# Reshaping a nanobody against the chaperone TorD

The target was TorD, a cytoplasmic chaperone from Bacillaceae.

Target sequence: MQMIDQKVDTQLDTEQIEIHMARKSFYQLFHLLLSKPFTLETYKEIQEGGNIEGLLDLDQGGKLLYDFFKSEHIEESLQLARDDYFRLFIGPYSLPAPPWESVYRGKEHALFDFPTFEVRQLFQQFGLEIEKKPNQHVEAEDHIAFELEFMILLIEKTLQEKNEKTRRTLLMGQKDMVDKHLALWMPQFTGDIKNNASSTLFLGIADLLDGFIKFDSQVLNELLS

Starting nanobody: EVQLLESGGGEVQPGGSLRLSCAASGFTFSDYDMSWYRQAPGKQREWVSHIDDEGEIYYAESVKGRFTISRDNAKNTLYLQMSSLRAEDTAVYYCARVRSSIVMTIDVWGQGTLVTVKP

Folding the sequences together gives this model.
Amino acid sequence: MQMIDQKVDTQLDTEQIEIHMARKSFYQLFHLLLSKPFTLETYKEIQEGGNIEGLLDLDQGGKLLYDFFKSEHIEESLQLARDDYFRLFIGPYSLPAPPWESVYRGKEHALFDFPTFEVRQLFQQFGLEIEKKPNQHVEAEDHIAFELEFMILLIEKTLQEKNEKTRRTLLMGQKDMVDKHLALWMPQFTGDIKNNASSTLFLGIADLLDGFIKFDSQVLNELLS
Amino acid sequence: EVQLLESGGGEVQPGGSLRLSCAASGFTFSDYDMSWYRQAPGKQREWVSHIDDEGEIYYAESVKGRFTISRDNAKNTLYLQMSSLRAEDTAVYYCARVRSSIVMTIDVWGQGTLVTVKP
Repeated sequence: MQMIDQKVDTQLDTEQIEIHMARKSFYQLFHLLLSKPFTLETYKEIQEGGNIEGLLDLDQGGKLLYDFFKSEHIEESLQLARDDYFRLFIGPYSLPAPPWESVYRGKEHALFDFPTFEVRQLFQQFGLEIEKKPNQHVEAEDHIAFELEFMILLIEKTLQEKNEKTRRTLLMGQKDMVDKHLALWMPQFTGDIKNNASSTLFLGIADLLDGFIKFDSQVLNELLS
Repeated sequence: EVQLLESGGGEVQPGGSLRLSCAASGFTFSDYDMSWYRQAPGKQREWVSHIDDEGEIYYAESVKGRFTISRDNAKNTLYLQMSSLRAEDTAVYYCARVRSSIVMTIDVWGQGTLVTVKP
């Protein structure tokens, strides 16, 4: 009689893989657009390699992003997007669209409030931490780029994980980030972008991002049901 | 002991020129992005220009064509060449070190140098 080594492993089916790949692609897009100023090289790579035609089918935000990537005035469009990036997200306090959860949800409207420590704890639960280098200031884990990167990393782990129980734990971590963090400040953050941006890039991001986070919360509910 | 020390400020007539310098010490200068910011009396500090660790350059619309940012990695020095100066350019100018990793954030400020454009 064969020894029954009960693998709790199940493979994701084709539909599940496609769902996670699509989710990862959106988080990667937002991470790319919100983490660093946009370059001509990145612009051309998305224009040539991405399915930007699908953006037209999403919503007004998708249409604005499509218009940005199809602009006949590339240099002018890039300059507006770069100006928005540096004006909105980089600099001293009183930014037009501060990219940290704690600024919107903390009692002091400042960095290193309870949302920062909640996100740090969530990172630690999954063995993640921000890389520290000598002579660098402490990073706040609740910056939009880190919250988005957490999602990207956990989706990648979900796609590779064969153990069903471990995969469910990874999905619960994703749901916690979405429902207890991202969704709670995206309306205010995207509202600030919309009220202060001049470029179709950031106007499009502002319209699309909040809706995507709400949609992904429902996808995660279904995946965990 | 990371330090940024600005110099080169002063008084100048409209249309004049100044060159600001920012001497950096205590870190590997070539590994970081660098920026200039300014703060006019009674206003919030605003971004002026940025140069990344690979030499890509960015300007605020208000200074584009009049200001030139550059860096000398061998001398650990950031520069801002200002020309066609206007009264609205009057401000304290700050050098800033910017992390060039996944997240772009300012982690070190200089003490500032005053530029005054006399009406």

The site on TorD combined a largely hydrophobic surface (Pro37, Phe86, Ile90, Pro92, Phe146) with a polar loop around Gln136 and His137. Numbering runs sequentially along each chain, not by an antibody scheme. All structures and binding effects here came from computation, not experiment. Each mutant was compared with the reference, the best design so far, which was initially the starting nanobody.

## R99S/I106K/V108T

In the binder's CDR3, Arg99 hydrogen-bonded to TorD's Gln136 and formed a salt bridge with Glu139. Ile106 rested on TorD's Ile90 and Gly91, while Val108 had no steady partner. The mutant was expected to bind far more weakly than the reference. It could not be placed reliably, but a charged lysine beside Ile90 was one plausible liability.

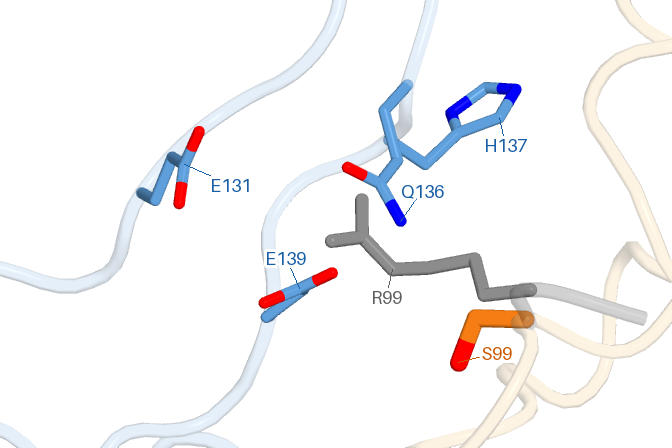
R99S near TorD's Gln136 and Glu139, with the old side chain gray, the new one orange and target residues blue. In every panel, a dashed line is a polar contact in that particular model; the description keeps to bonds found in a majority of the models.

## G26R/H50A/Y58W

The backbone of CDR1's Gly26 hydrogen-bonded to TorD's Asn135. In CDR2, His50 and Tyr58 both touched TorD's Phe86, the tyrosine also reaching Pro37 and Arg82. The predicted consequence was weakened binding. No dependable complex emerged; shrinking one neighbor of Phe86 while enlarging another may have spoiled the fit.

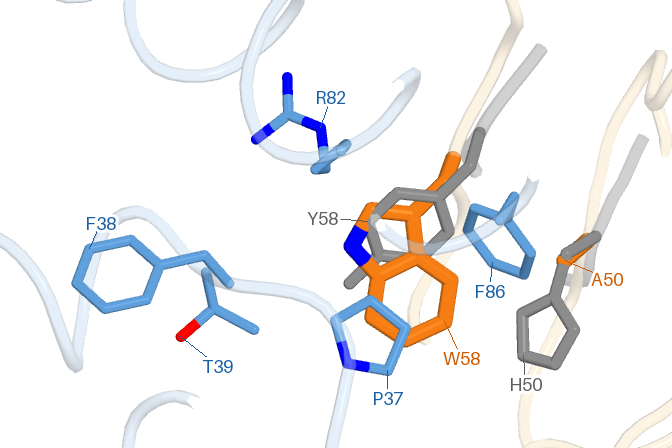
Y58W and H50A near TorD's Pro37, Arg82 and Phe86.

## R99I/I106L/V108Y

Isoleucine replaced the binder's salt-bridging Arg99, leucine replaced Ile106 against TorD's Ile90, and the unengaged Val108 became tyrosine. This mutant was classed as affinity-lowering in the prediction. Its placement was uncertain, so contacts could not explain the loss.

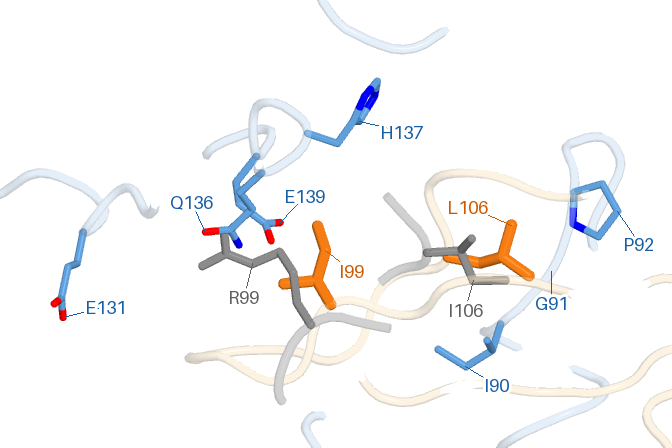
R99I and I106L near TorD's Ile90, Gln136 and Glu139.

## Y32L/I106W/V108Y

CDR1's Tyr32, which hydrogen-bonded to TorD's Gln136, became leucine. Large aromatics replaced the binder's Ile106, against TorD's Ile90 and Gly91, and its unengaged Val108. Against the reference, modelled binding was far weaker. There was no trustworthy pose, though tryptophan may have been too bulky for the isoleucine's space.

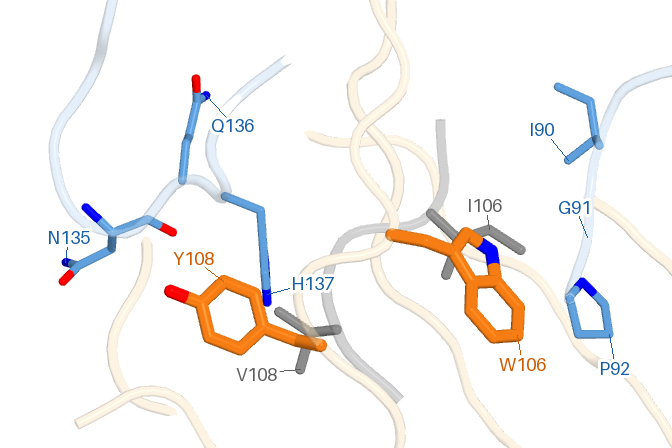
I106W and V108Y, laid onto the earlier design's pose, near TorD's Ile90, Gly91 and His137.

## Y58F/Y59D

In CDR2, Tyr58 lay against TorD's Pro37, Arg82 and Phe86, and the backbone of Tyr59 bonded to TorD's Gln79. In the model, the mutant engaged the target more strongly than the reference did, and it became the new reference.

Phe58 kept the ring's contacts and added TorD's Thr39, while Asp59 preserved the backbone bond. A like-charge encounter between the binder's Glu61 and TorD's Asp83 also disappeared. Better packing or reduced repulsion could explain the gain, but neither change was tested alone.

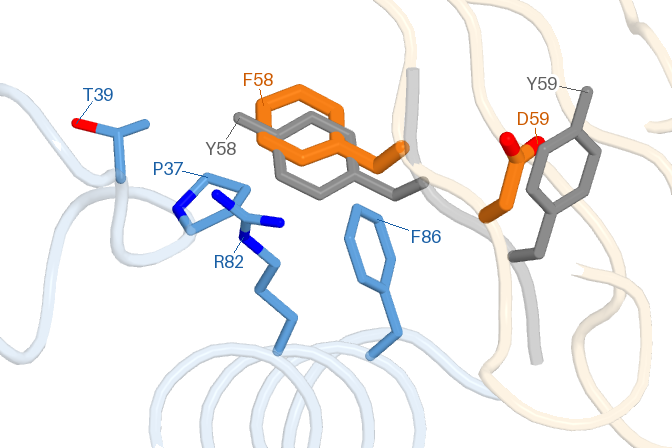
Y58F and Y59D with TorD's Pro37, Thr39, Arg82 and Phe86.

## D107Q

CDR3's Asp107 leaned on TorD's His137 and hydrogen-bonded to it. The bottom line was poorer predicted binding. Gln107 still touched the histidine but lost the bond, suggesting that a longer, neutral side chain suited this spot less well.

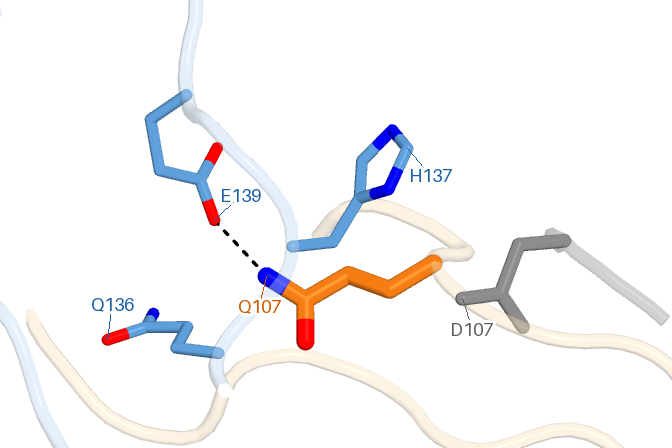
D107Q near TorD's Gln136, His137 and Glu139.

## F58M/D107Y

The binder's Phe58 covered TorD's Pro37, Thr39, Arg82 and Phe86, and its Asp107 bonded to TorD's His137. With methionine and tyrosine in their places, much weaker binding was expected. No clear arrangement emerged. Losing a flat ring at one position or crowding the other could have been responsible.

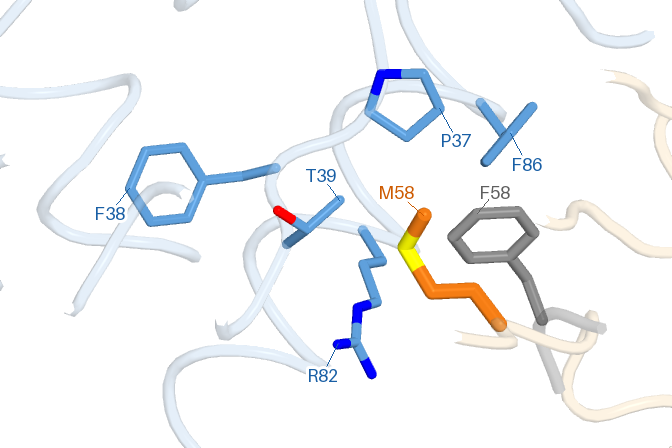
F58M near TorD's Pro37, Thr39, Arg82 and Phe86.

## Y32K

In this reference, the binder's Tyr32 hydrogen-bonded to the backbone of TorD's Asn135. The computed consequence of lysine was roughly preserved binding, and the change was not kept. Lys32 only grazed TorD's Gln136, while the binder's Ser100 gained a hydrogen bond to TorD's Glu139. Perhaps the tyrosine contributed little, or the new bond compensated.

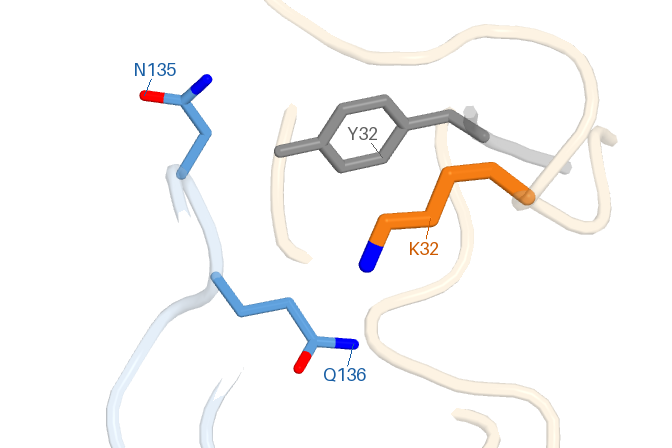
Y32K beside TorD's Asn135 and Gln136.

## D59T/S100F

The binder's Asp59 held TorD's Gln79 through its backbone, whereas CDR3's Ser100 made no lasting contact. The prediction marked this mutant as strongly affinity-lowering. Without a reliable complex the cause remained open, although a bulky phenylalanine may have fitted poorly beside the polar loop.

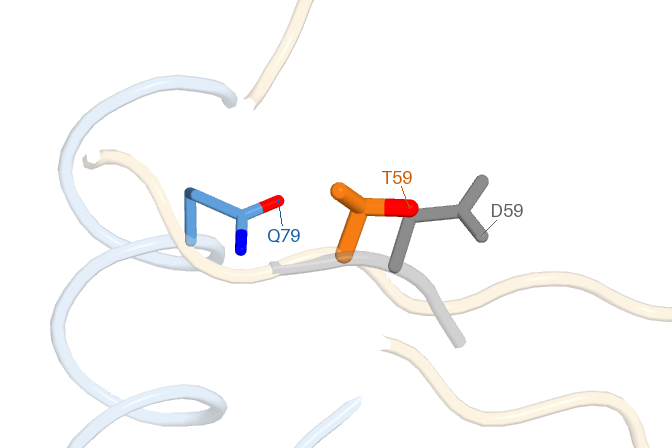
D59T beside TorD's Gln79.

## D107H

Histidine replaced the binder's Asp107, the hydrogen-bond partner of TorD's His137. Relative to the reference, predicted binding was far weaker. This single change left the nanobody without a convincing pose, suggesting that a ring could not substitute for the small carboxylate.

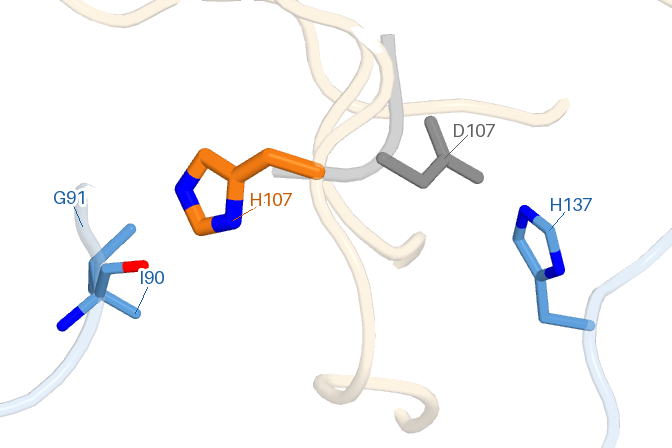
D107H near TorD's Ile90, Gly91 and His137.

## T28S/D107E

CDR1's Thr28 had no steady partner, while CDR3's Asp107 bonded to TorD's His137. The modelled mutant engaged the target less strongly than the reference did. Ser28 remained unengaged, and Glu107 touched His137 without bonding. Since glutamate keeps the charge but adds a methylene, length probably mattered, though an effect of T28S could not be excluded.

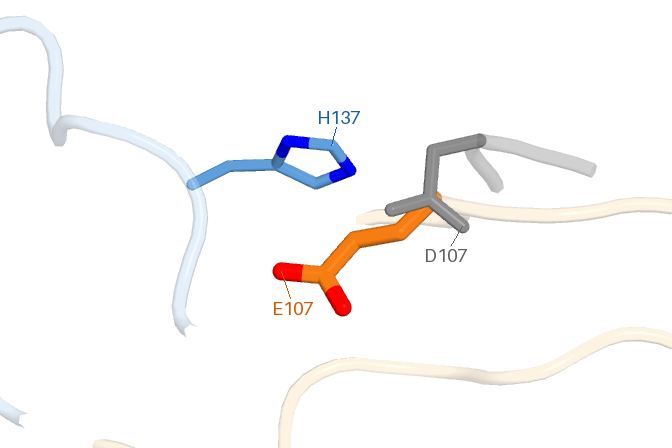
D107E beside TorD's His137.

## S100D

CDR3's Ser100 sat near the polar loop without steadily touching it. The upshot of aspartate was improved predicted binding, making this mutant the reference.

Asp100 lay against TorD's Lys133 in a salt bridge and made a backbone hydrogen bond to TorD's Gln136. The binder's Trp109 also gained contact with TorD's Gly91. The likeliest benefit was that an idle position now offered a complementary charge to the lysine.

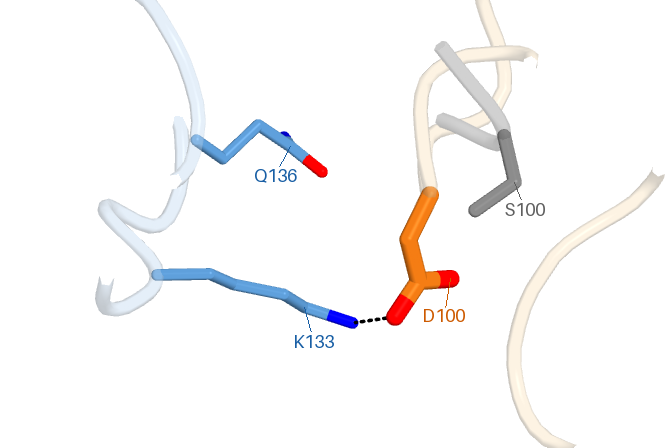
S100D beside TorD's Lys133 and Gln136.

## R99L/I102T

The binder's Arg99 stretched along TorD's Gln136, His137 and Glu139, bonding to the histidine's backbone and pairing with the glutamate. Its CDR3 neighbor Ile102 touched TorD's Phe146. The mutant was expected to bind far more weakly than the reference.

Leu99 still touched Gln136 and Glu139 without the polar bonds, and Thr102 stayed against Phe146. The binder's Asp100 lost its packing on Lys133 and its backbone bond to Gln136. A smaller, polar threonine may have served the aromatic ring poorly, but this pair alone could not assign blame.

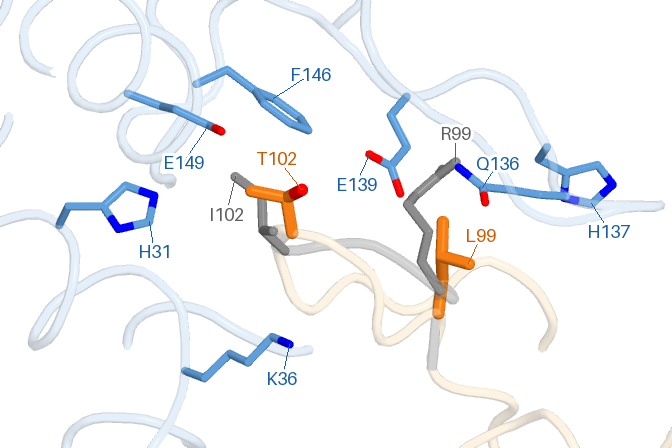
R99L and I102T near TorD's Gln136, Glu139 and Phe146.

## Y32L/R99Y/D107H

All three binder residues faced TorD's polar loop: Tyr32 brushed Pro134 and Gln136, Arg99 paired with Glu139, and Asp107 now held His137 through a backbone bond. The predicted consequence was greatly weakened binding. No reliable pose was found. D107H, already damaging alone, may have accounted for much of the loss.

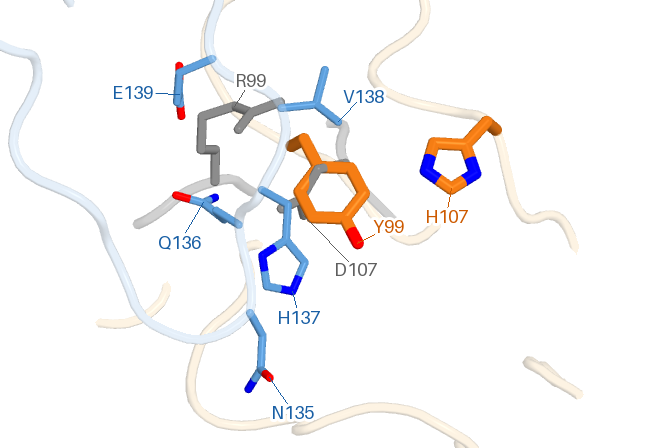
R99Y and D107H near TorD's Gln136, His137 and Glu139.

## V98F/R99L/T105S

In CDR3, Val98 had no steady partner, Arg99 bonded to TorD's His137 and Glu139, and Thr105 rested on TorD's Trp100. The prediction marked this mutant as strongly affinity-enhancing, and it became the reference.

Phe98 reached TorD's Ile90, Leu99 lay against Gln136 and Glu139, and Ser105 only skimmed Trp100. The binder's Ile102 gained contact with TorD's Ala145. Added hydrophobic packing plausibly drove the gain, though no change was isolated. Arg99's salt bridge was evidently dispensable here, so the earlier loss with R99L/I102T probably reflected I102T or that particular combination.

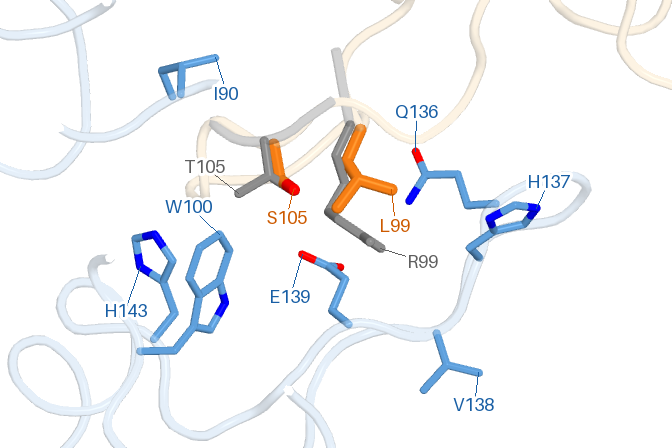
R99L and T105S near TorD's Trp100, Gln136 and Glu139.

## The resulting design

The best design carried Y58F/Y59D/V98F/R99L/S100D/T105S. It had a confidently modelled interface and was predicted to bind far better than the starting nanobody.

Final sequence: EVQLLESGGGEVQPGGSLRLSCAASGFTFSDYDMSWYRQAPGKQREWVSHIDDEGEIFDAESVKGRFTISRDNAKNTLYLQMSSLRAEDTAVYYCARFLDSIVMSIDVWGQGTLVTVKP

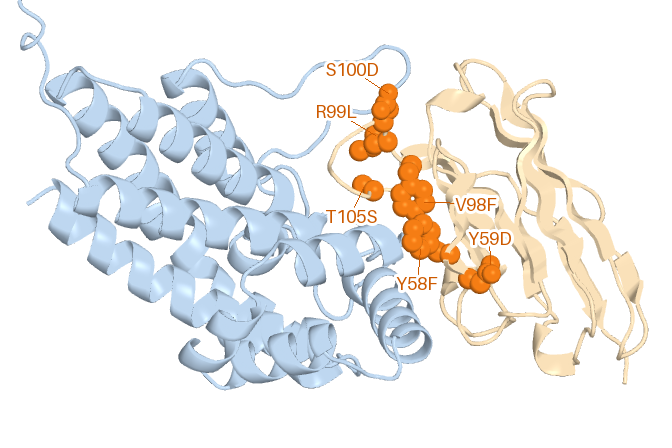
The final complex, with TorD pale blue, the binder pale orange and side chains that differ from the start as orange spheres.

## What TorD wants from a binder

The predictions favored broad hydrophobic coverage. The binder's Phe58 met TorD's Pro37, Thr39 and Arg82, and its Trp47, His50 and Met104 gathered around TorD's Phe86. In CDR3, Phe98 and Ile106 covered TorD's Ile90, while Ile102 and Val103 covered TorD's Phe146.

Along the polar loop, they favored aspartates at binder positions 100 and 107, facing TorD's Lys133 and His137 respectively. Binder position 99 could take leucine in suitable company, position 32 tolerated lysine, and position 59 held TorD's Gln79 through its backbone.

The clearest thing to avoid was a larger side chain at binder position 107, even an acidic one. Replacing Ile106, making Ile102 polar, or putting tryptophan or methionine at position 58 also accompanied weaker predicted binding, although those changes were only tried in combination with others.